# Nanobody variants against a RelE/ParE family toxin

The target was a type II toxin-antitoxin system RelE/ParE family toxin.

Target sequence: MVKNKQIQVILSEEADEQIMKLNEIVGEEIKRGIKKSENQILLKSSKRAIDILKSNPFAGTHVKKSLMPEKYIKNYDASNLWKFDLSNFWRMIYTVKGNDIEIISFILDIVDHNTYNKIFGYRKK

Starting nanobody (VHH), numbered sequentially along the chain: QVQLQESGGGLVQPGSSLRLSCAASGFEFVNYWMHWVRQAPGKGPEWVSSISKNGKHTNYATSVKGRFSISRDNPSKTLYLQMNSLRPEDSAVYYCARSTFYVGPYNLSGLDYRGQGTQVTVSS

Structure prediction before any mutation:
């Protein structure tokens, strides 16, 4: 039997701003009659990822603790880190927090491939 | 249990003002974007306004910009819509909704509606 905890997804202020900017870009594309773009696919992929995380906080890939970038430890006091693959090699970076009654997926960052490699490759110790 | 309860609608004359309220309970209000959406008879839902978790970002449909003002009071878990210079085309049932992230005018999927709405009727 699956334990009945309340599952929530919460975006950090930075992740909120990233989704807002992506929505604005997609909105301008739609106004110009653009029906298909990498931005539209990314927005759809991000929404799907959030929907999946609302049901399964562990659907992403666990990041080994020794490989966690200091950015997320220092800025968000993250004790664990997960990544969820999005379209076109983008990734959604999140941490899972929980107690006896709830599990929270706290989305910290949405990064393209180059930014991901810079953050995760550069921060190896 | 997540609840949203809209109030403050009514029958008013053109040019009047109304303030709508949305009382929230059963969830951490501060963690959600909040929205107003309206629906006139025989029409699909129309996005009206959105406000970010901390109130820093607000957005409005072109049809209401400059006349309507969205606000929130996180301690009282209440969302507001101040509607000024009301027009007959503003007549609709007004709903509040929540979302995990920003939903612009072109992406209404993902809004979570829980209330029955409040009727606004603007008639001469």
């Amino acid at each position: 039997m699956v334990k009945n905890k309340q599952i929530q997804v919460i975006l950090s202020e930075e992740a909120d701003e990233q989704i807002m900017k992506l929505n604005e870009i997609v909105g301008e594309e739609i106004k110009r009659g653009i029906k298909k773009s990498e931005n539209q696919i990314l927005l759809k992929s991000s929404k799907r990822a959030i929907d999946i995380l609302k049901s399964n906080p562990f659907a992403g890939t666990h990041v080994k603790k020794s490989l966690m970038p200091e950015k997320y430890i220092k800025n968000y006091d993250a004790s664990n880190l997960w990544k969820f693959d999005l379209s076109n090699f983008w990734r959604m970076i999140y941490t899972v927090k929980g107690n006896d009654i709830e599990i929270i997926s706290f989305i910290l960052d949405i990064v393209d491939h180059n930014t991901y490699n810079k953050i995760f490759g550069y921060r190896k110790k | 249990q997540v609840q949203l309860q809209e109030s403050g609608g009514g029958l008013v004359q053109p040019g009047s003002s109304l303030r709508l309220s949305c009382a929230a309970s059963g969830f951490e209000f501060v963690n959600y974007w909040m929205h107003w959406v309206r629906q006139a008879p025989g029409k699909g839902p129309e996005w009206v306004s959105s406000i970010s978790k901390n109130g820093k970002h607000t957005n409005y449909a072109t049809s209401v910009k400059g006349r309507f003002s969205i606000s929130r009071d996180n301690p009282s878990k209440t969302l507001y819509l101040q509607m000024n210079s009301l027009r007959p085309e503003d007549s609709a049932v007004y709903y509040c909704a929540r979302s995990t992230f920003y939903v612009g005018p072109y992406n209404l999927s993902g809004l979570d509606y829980r209330g029955q709405g409040t009727q606004v009727t603007v008639s001469s």

Every structure and outcome here was computed, and none was verified in the laboratory.

## Step 1: Asn31Phe and Tyr106Arg

In the starting design, which served as the first baseline, the binder's Asn31 in CDR1 rested on target Ile10, and Tyr106 in CDR3 lay against target Gly27, Ile30 and Lys31. Mutating them to phenylalanine and arginine gave a large predicted loss, with no reliable binding pose. Arginine may have been unwelcome beside the positive Lys31, but the added bulk at position 31 could also have been responsible.

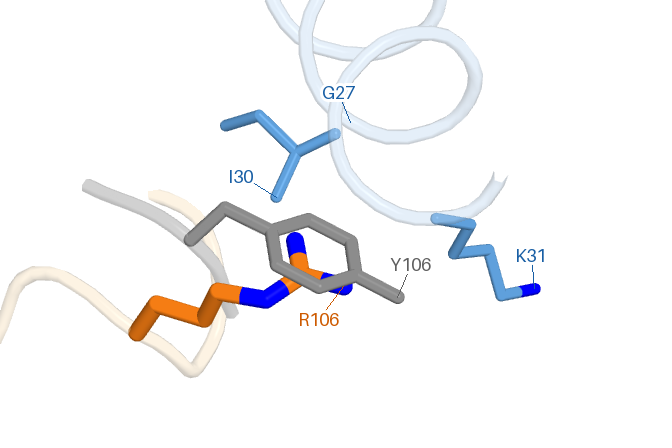
Tyr106Arg near target Gly27, Ile30 and Lys31, with the old side chain in gray, the new one in orange and target residues in blue. Dashes in these pictures mark polar contacts in a single prediction; only those that persist from model to model count as bonds in the text.

## Step 2: His57Val and Tyr106Trp

His57 in CDR2, which touched target Met20, became valine, while Tyr106 became tryptophan at its site by target Gly27, Ile30 and Lys31. The pair ranked far worse than the baseline, and the binder could not be placed with confidence. Valine may have been too short to reach Met20, or tryptophan too broad for its place on the helix.

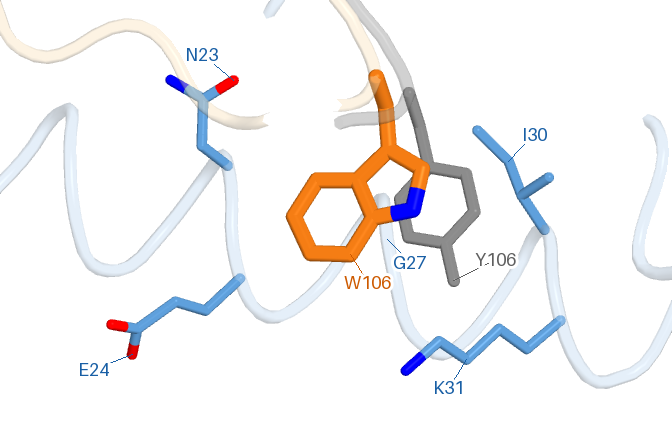
Tyr106Trp with target Asn23, Glu24, Gly27, Ile30 and Lys31.

## Step 3: Trp33Tyr and His57Arg

Trp33 in CDR1 hydrogen-bonded to target Asp16 and lay against both Asp16 and Met20. It was mutated to tyrosine, and His57, another partner of Met20, to arginine. Together the mutations were predicted to destabilize the complex severely. No dependable pose remained to show whether one or both had disturbed this patch.

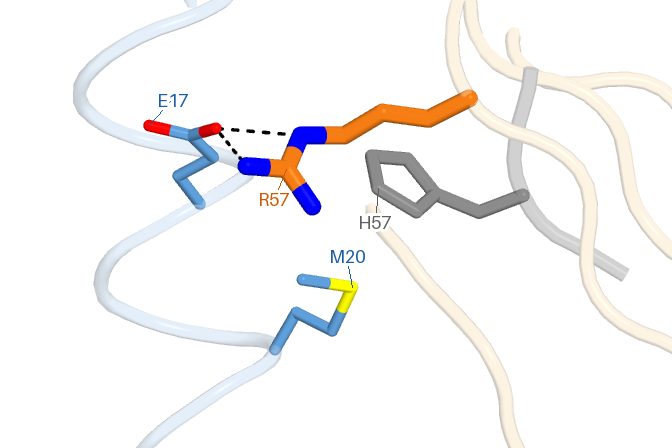
His57Arg beside target Glu17 and Met20.

## Step 4: Trp33Tyr

Trp33Tyr was next made alone, changing only the ring that met target Asp16 and Met20. It was expected to hurt greatly and left the binding geometry unresolved, so it was sufficient to account for the loss in step 3. Tyrosine can donate a hydrogen bond, but its donor sits elsewhere on a smaller ring, and it probably could not serve Asp16 and cover Met20 at once.

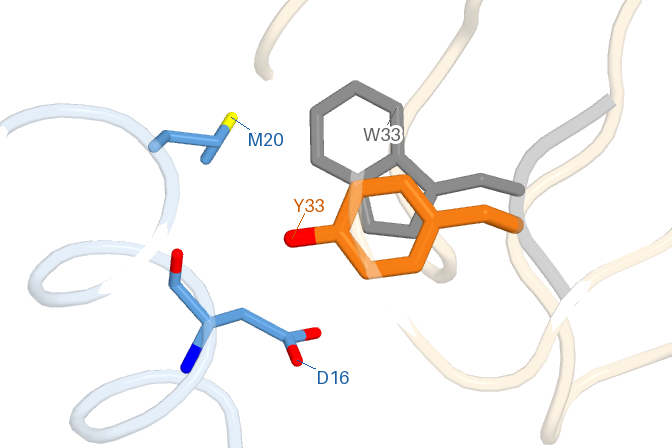
Trp33Tyr with target Asp16 and Met20.

## Step 5: Phe101Gly

Phe101 in CDR3 sat among target Ile19, Lys47 and Ile50, and glycine removed its side chain entirely. The variant ranked far worse and had no convincing pose. The likely cause was an unfilled nonpolar site between the target's helices, perhaps compounded by a more flexible loop.

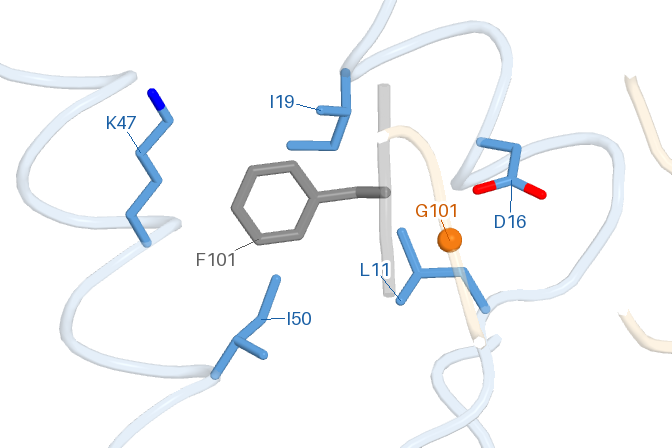
Phe101Gly amid target Leu11, Asp16, Ile19, Lys47 and Ile50.

## Step 6: Thr100Val and Gly110Asp

Two CDR3 residues changed: Thr100, which touched target Val9 and hydrogen-bonded to target Lys54, became valine, and Gly110, which had no lasting contact, became aspartate. The result was a predicted gain, and both mutations entered the baseline.

Val100 gave up the hydrogen bond but lay against Val9 and Lys54, while Asp110 formed a salt bridge with target Lys47. A better nonpolar match or the new charge pair could explain the gain, and this step did not separate them.

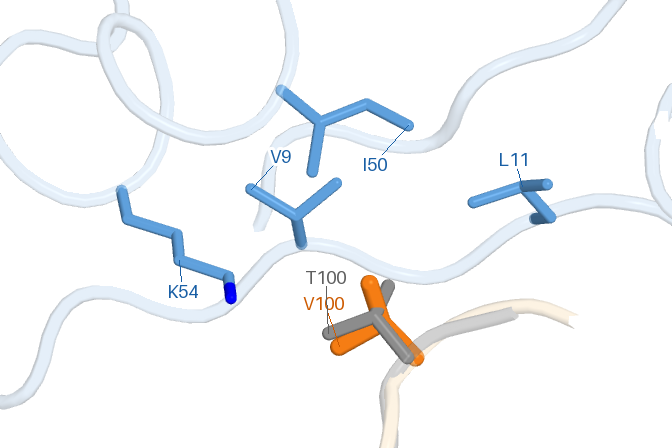
Thr100Val with target Val9, Leu11, Ile50 and Lys54.

## Step 7: Val100Trp and Val103Leu

Val100, next to target Val9 and Lys54, was enlarged to tryptophan, and Val103, which only grazed target Asn23, to leucine. These CDR3 mutations were predicted to impair binding sharply relative to the new baseline. No trustworthy pose emerged. Crowding by tryptophan was a plausible cause, although Leu103 could have contributed.

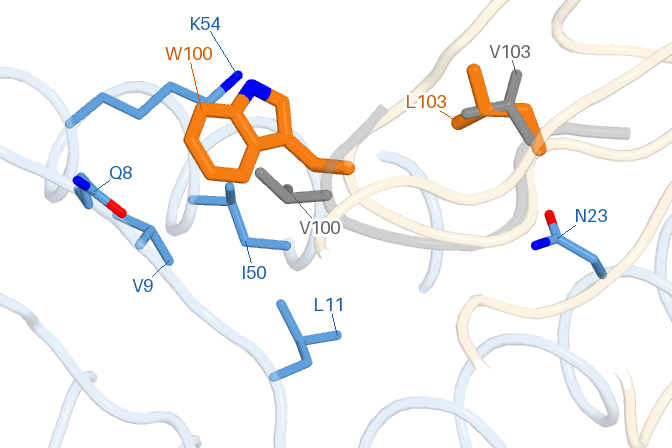
Val100Trp and Val103Leu with target Val9, Leu11, Asn23, Ile50 and Lys54.

## Step 8: His57Arg

His57, resting on target Met20, became arginine, this time with Trp33 intact. The variant ranked about level with the baseline and was not kept. Arg57 preserved the Met20 contact and added salt bridges to target Glu17 and Glu24. The cost of ordering a long side chain and drawing charges out of water may have cancelled their benefit.

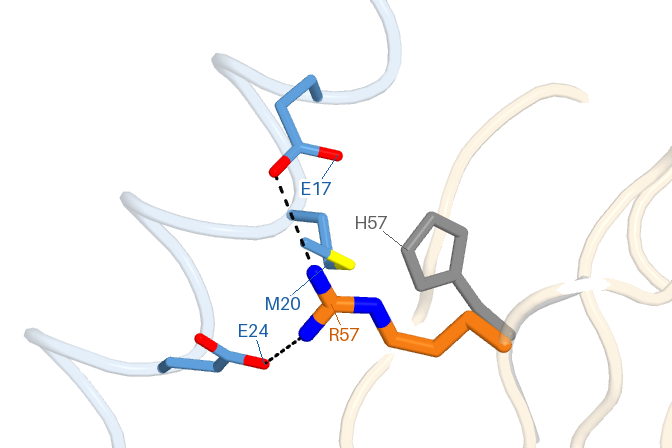
His57Arg with target Glu17, Met20 and Glu24.

## Step 9: Val100Leu and Tyr106Phe

Leucine replaced Val100 beside target Val9 and Lys54, and phenylalanine replaced Tyr106 over target Gly27 and Ile30. Predicted binding was essentially unchanged, so the baseline stood.

Of those partners, Leu100 retained only Val9 and Phe106 only Ile30, while the binder's Lys53 in CDR2 settled against target Asp16. Unless opposing effects cancelled, position 100 tolerated a longer aliphatic chain and the hydroxyl at 106 was dispensable.

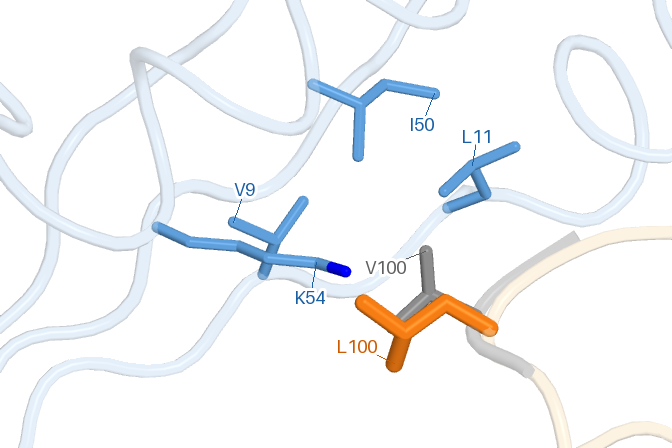
Val100Leu with target Val9, Leu11, Ile50 and Lys54.

## Step 10: Trp33Tyr

Trp33Tyr was repeated in the baseline carrying Val100 and Asp110, where the tryptophan still hydrogen-bonded to target Asp16 and touched Met20. Again the predicted loss was large and the pose uncertain. The CDR3 changes apparently could not make up for losing this CDR1 side chain.

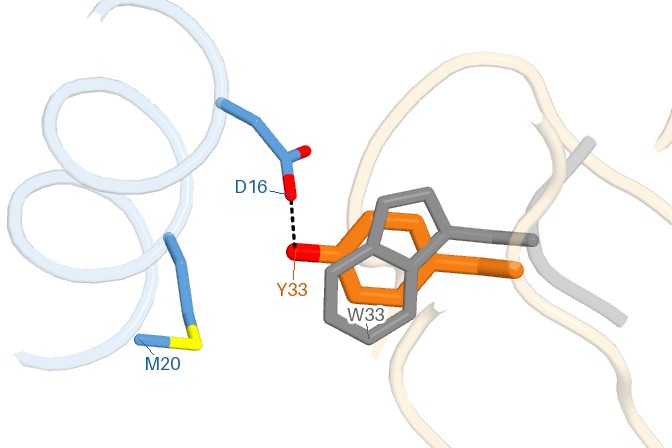
Trp33Tyr beside target Asp16 and Met20.

## Step 11: Tyr102Trp

Tyr102 in CDR3 lay across target Met20 and Asn23, with its backbone hydrogen-bonded to Asn23. Tryptophan in its place ranked worse than the baseline. Trp102 kept all those interactions and also reached target Glu24, so the contacts did not explain the loss. Touching more of the target was no guarantee of a better design.

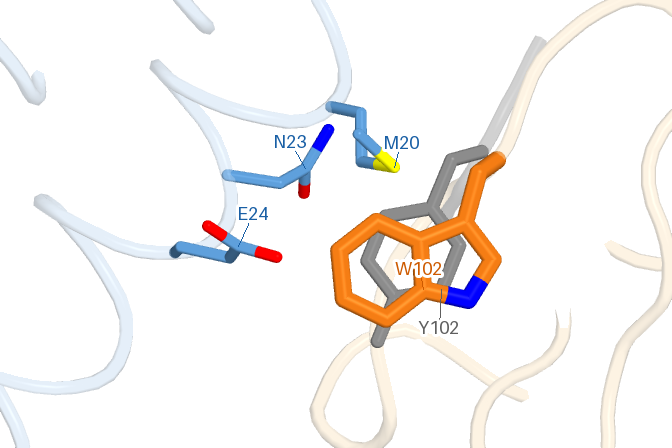
Tyr102Trp with target Met20, Asn23 and Glu24.

## Step 12: Tyr102Phe and Gly104Asn

Tyr102, on target Met20 and Asn23, became phenylalanine, and nearby Gly104, whose backbone also hydrogen-bonded to Asn23, became asparagine. The combination was predicted to destabilize the complex greatly, and no clear pose was found. Glycine permits tight turns and close approaches, so a side chain at 104 may have distorted the loop, though loss of the tyrosine hydroxyl could not be excluded.

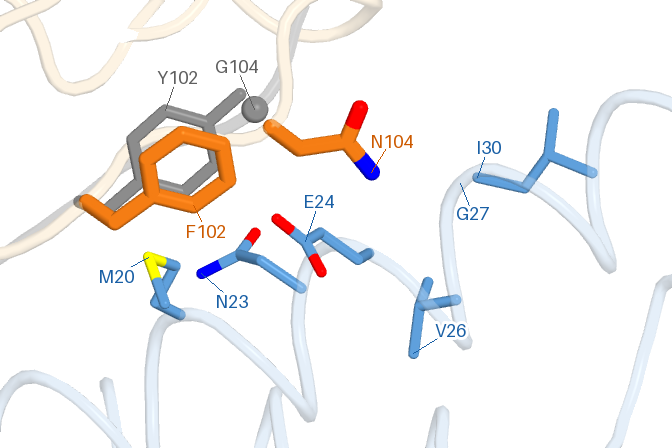
Tyr102Phe and Gly104Asn with target Met20, Asn23, Glu24, Val26, Gly27 and Ile30.

## Step 13: Tyr32Phe and Val100Gly

Tyr32 in CDR1, in faint contact with target Gln8, became phenylalanine, and Val100, against target Val9 and Lys54, became glycine. The pair was expected neither to help nor to hurt and was not carried forward.

The binder nevertheless shifted. Phe32 met target Ile10, Gly100 made a backbone-to-backbone hydrogen bond with target Leu11, and the binder's Arg98 formed a salt bridge with target Glu102. Phe101 left target Ile19 and Lys47 for Leu11, and the backbone of the binder's Tyr102 switched from target Asn23 to Asp16. The new arrangement seemed to repay roughly what it cost.

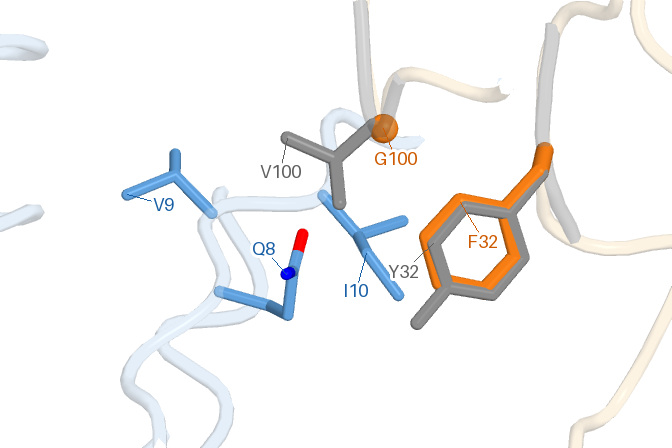
Val100Gly and Tyr32Phe near target Gln8, Val9 and Ile10, with the old binder superimposed on the new pose.

## Step 14: Val100Leu and Phe101Ile

Val100, touching target Val9 and Lys54, again became leucine, now with isoleucine replacing Phe101 among target Ile19, Lys47 and Ile50. This pair was predicted to improve binding and became part of the baseline.

Leu100 lay against target Val9 and Leu11, while Ile101 kept the former partners of phenylalanine and also reached Leu11. The binder's Lys53 traded its hydrogen bond to the Leu11 backbone for packing against target Asp16. The two aliphatic chains may have fitted this nonpolar patch better together. The pair containing Leu100 had brought no gain in step 9, which suggested a role for Ile101, but that mutation was never tested alone.

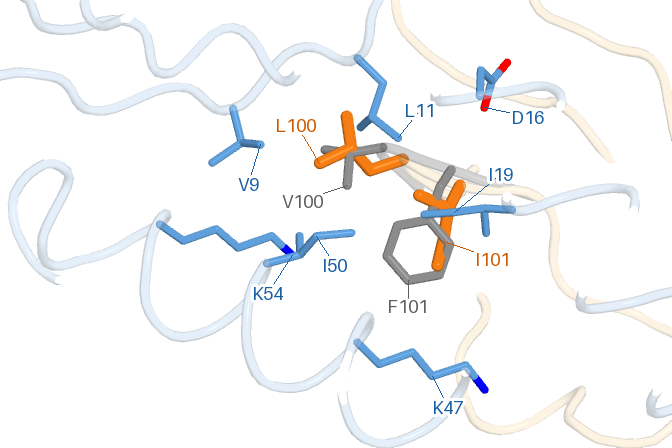
Phe101Ile and Val100Leu with target Val9, Leu11, Ile19, Lys47, Ile50 and Lys54.

## Step 15: Trp33Met

Methionine replaced Trp33, which hydrogen-bonded to target Asp16 and covered Asp16 and Met20. The variant ranked far below the baseline.

Met33 still touched Asp16 but lost the hydrogen bond and the Met20 contact. Elsewhere, His57 parted from target Met20, Leu100 from target Leu11 and Ile101 from target Ile50. New hydrogen bonds from Lys53 to the target's Leu11 backbone and from Asn107 to target Asn23 did not compensate. As with tyrosine, the likely deficit was the indole's particular combination of a broad, rigid face and a well-placed donor.

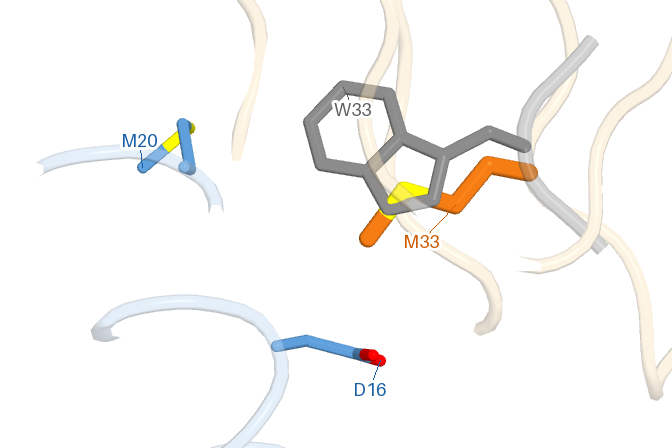
Trp33Met with target Asp16 and Met20.

## Step 16: Ser109Asp

Ser109 in CDR3, which had no persistent target contact, was mutated to aspartate. There was no clear predicted gain or loss, and serine was retained. Asp109 also found no steady partner, while Asp110 gained packing against target Lys47 and Ile101 lost touch with target Ile50. The extra charge probably mattered little because it lay outside the interface.

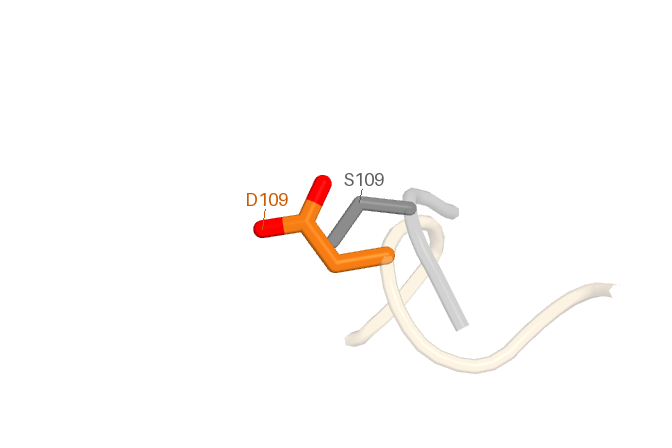
Ser109Asp, with no target residue near enough to be drawn.

## Step 17: Glu28Asp

Glu28 in CDR1, also without a steady target contact, was shortened to aspartate. The mutation was predicted to stabilize the complex and was kept. Asp28 carried the same charge and only brushed target Gln8, so its contacts offered no clear explanation for the gain.

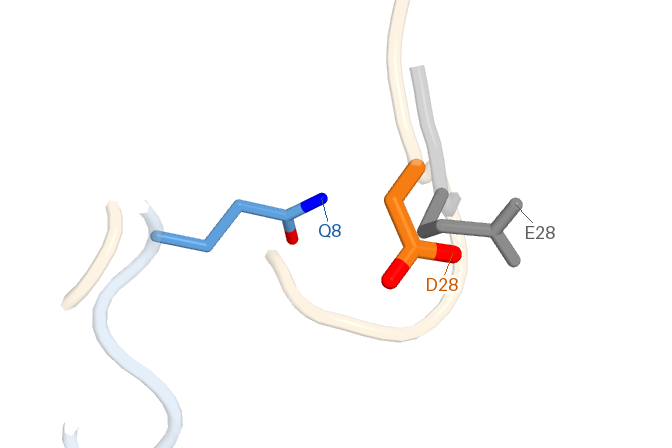
Glu28Asp near target Gln8.

## Final design: Glu28Asp, Thr100Leu, Phe101Ile and Gly110Asp

The best design was that of step 17, which also carried mutations from steps 6 and 14. It ranked far better than the start, and its interface was predicted with moderate confidence.

Final sequence: QVQLQESGGGLVQPGSSLRLSCAASGFDFVNYWMHWVRQAPGKGPEWVSSISKNGKHTNYATSVKGRFSISRDNPSKTLYLQMNSLRPEDSAVYYCARSLIYVGPYNLSDLDYRGQGTQVTVSS

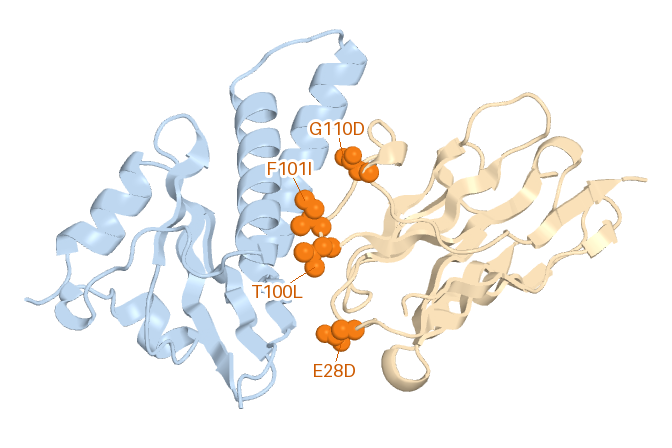
The whole final complex, with the target in pale blue, the binder in pale orange and the side chains that differ from the start as orange spheres.

## What the predictions favored

The clearest preference was for tryptophan at binder position 33, hydrogen-bonded to target Asp16 and covering Met20. In CDR3, the predictions favored medium-sized aliphatic residues, Leu100 and Ile101, against target Val9, Leu11, Ile19 and Ile50, with Asp110 opposite target Lys47, although each arrived in a paired mutation. Tyr102 and Gly104 were best left beside target Asn23, with tyrosine or possibly phenylalanine at 106 over target Ile30. Asp28 was preferred for no evident structural reason.

Polar binder residues completed the final modelled interface. Asn31 hydrogen-bonded to the target's Val9 backbone and His57 to target Glu17, while Lys53 and Lys56 formed salt bridges with target Asp16 and Glu13, respectively. Extra charge at binder positions 57 or 109 brought no predicted benefit.

The predictions argued against tyrosine or methionine at 33, glycine at 101 and tryptophan at 102. Tryptophan at 100, asparagine at 104 and arginine or tryptophan at 106 also warranted caution, though each shared its large predicted loss with a second mutation.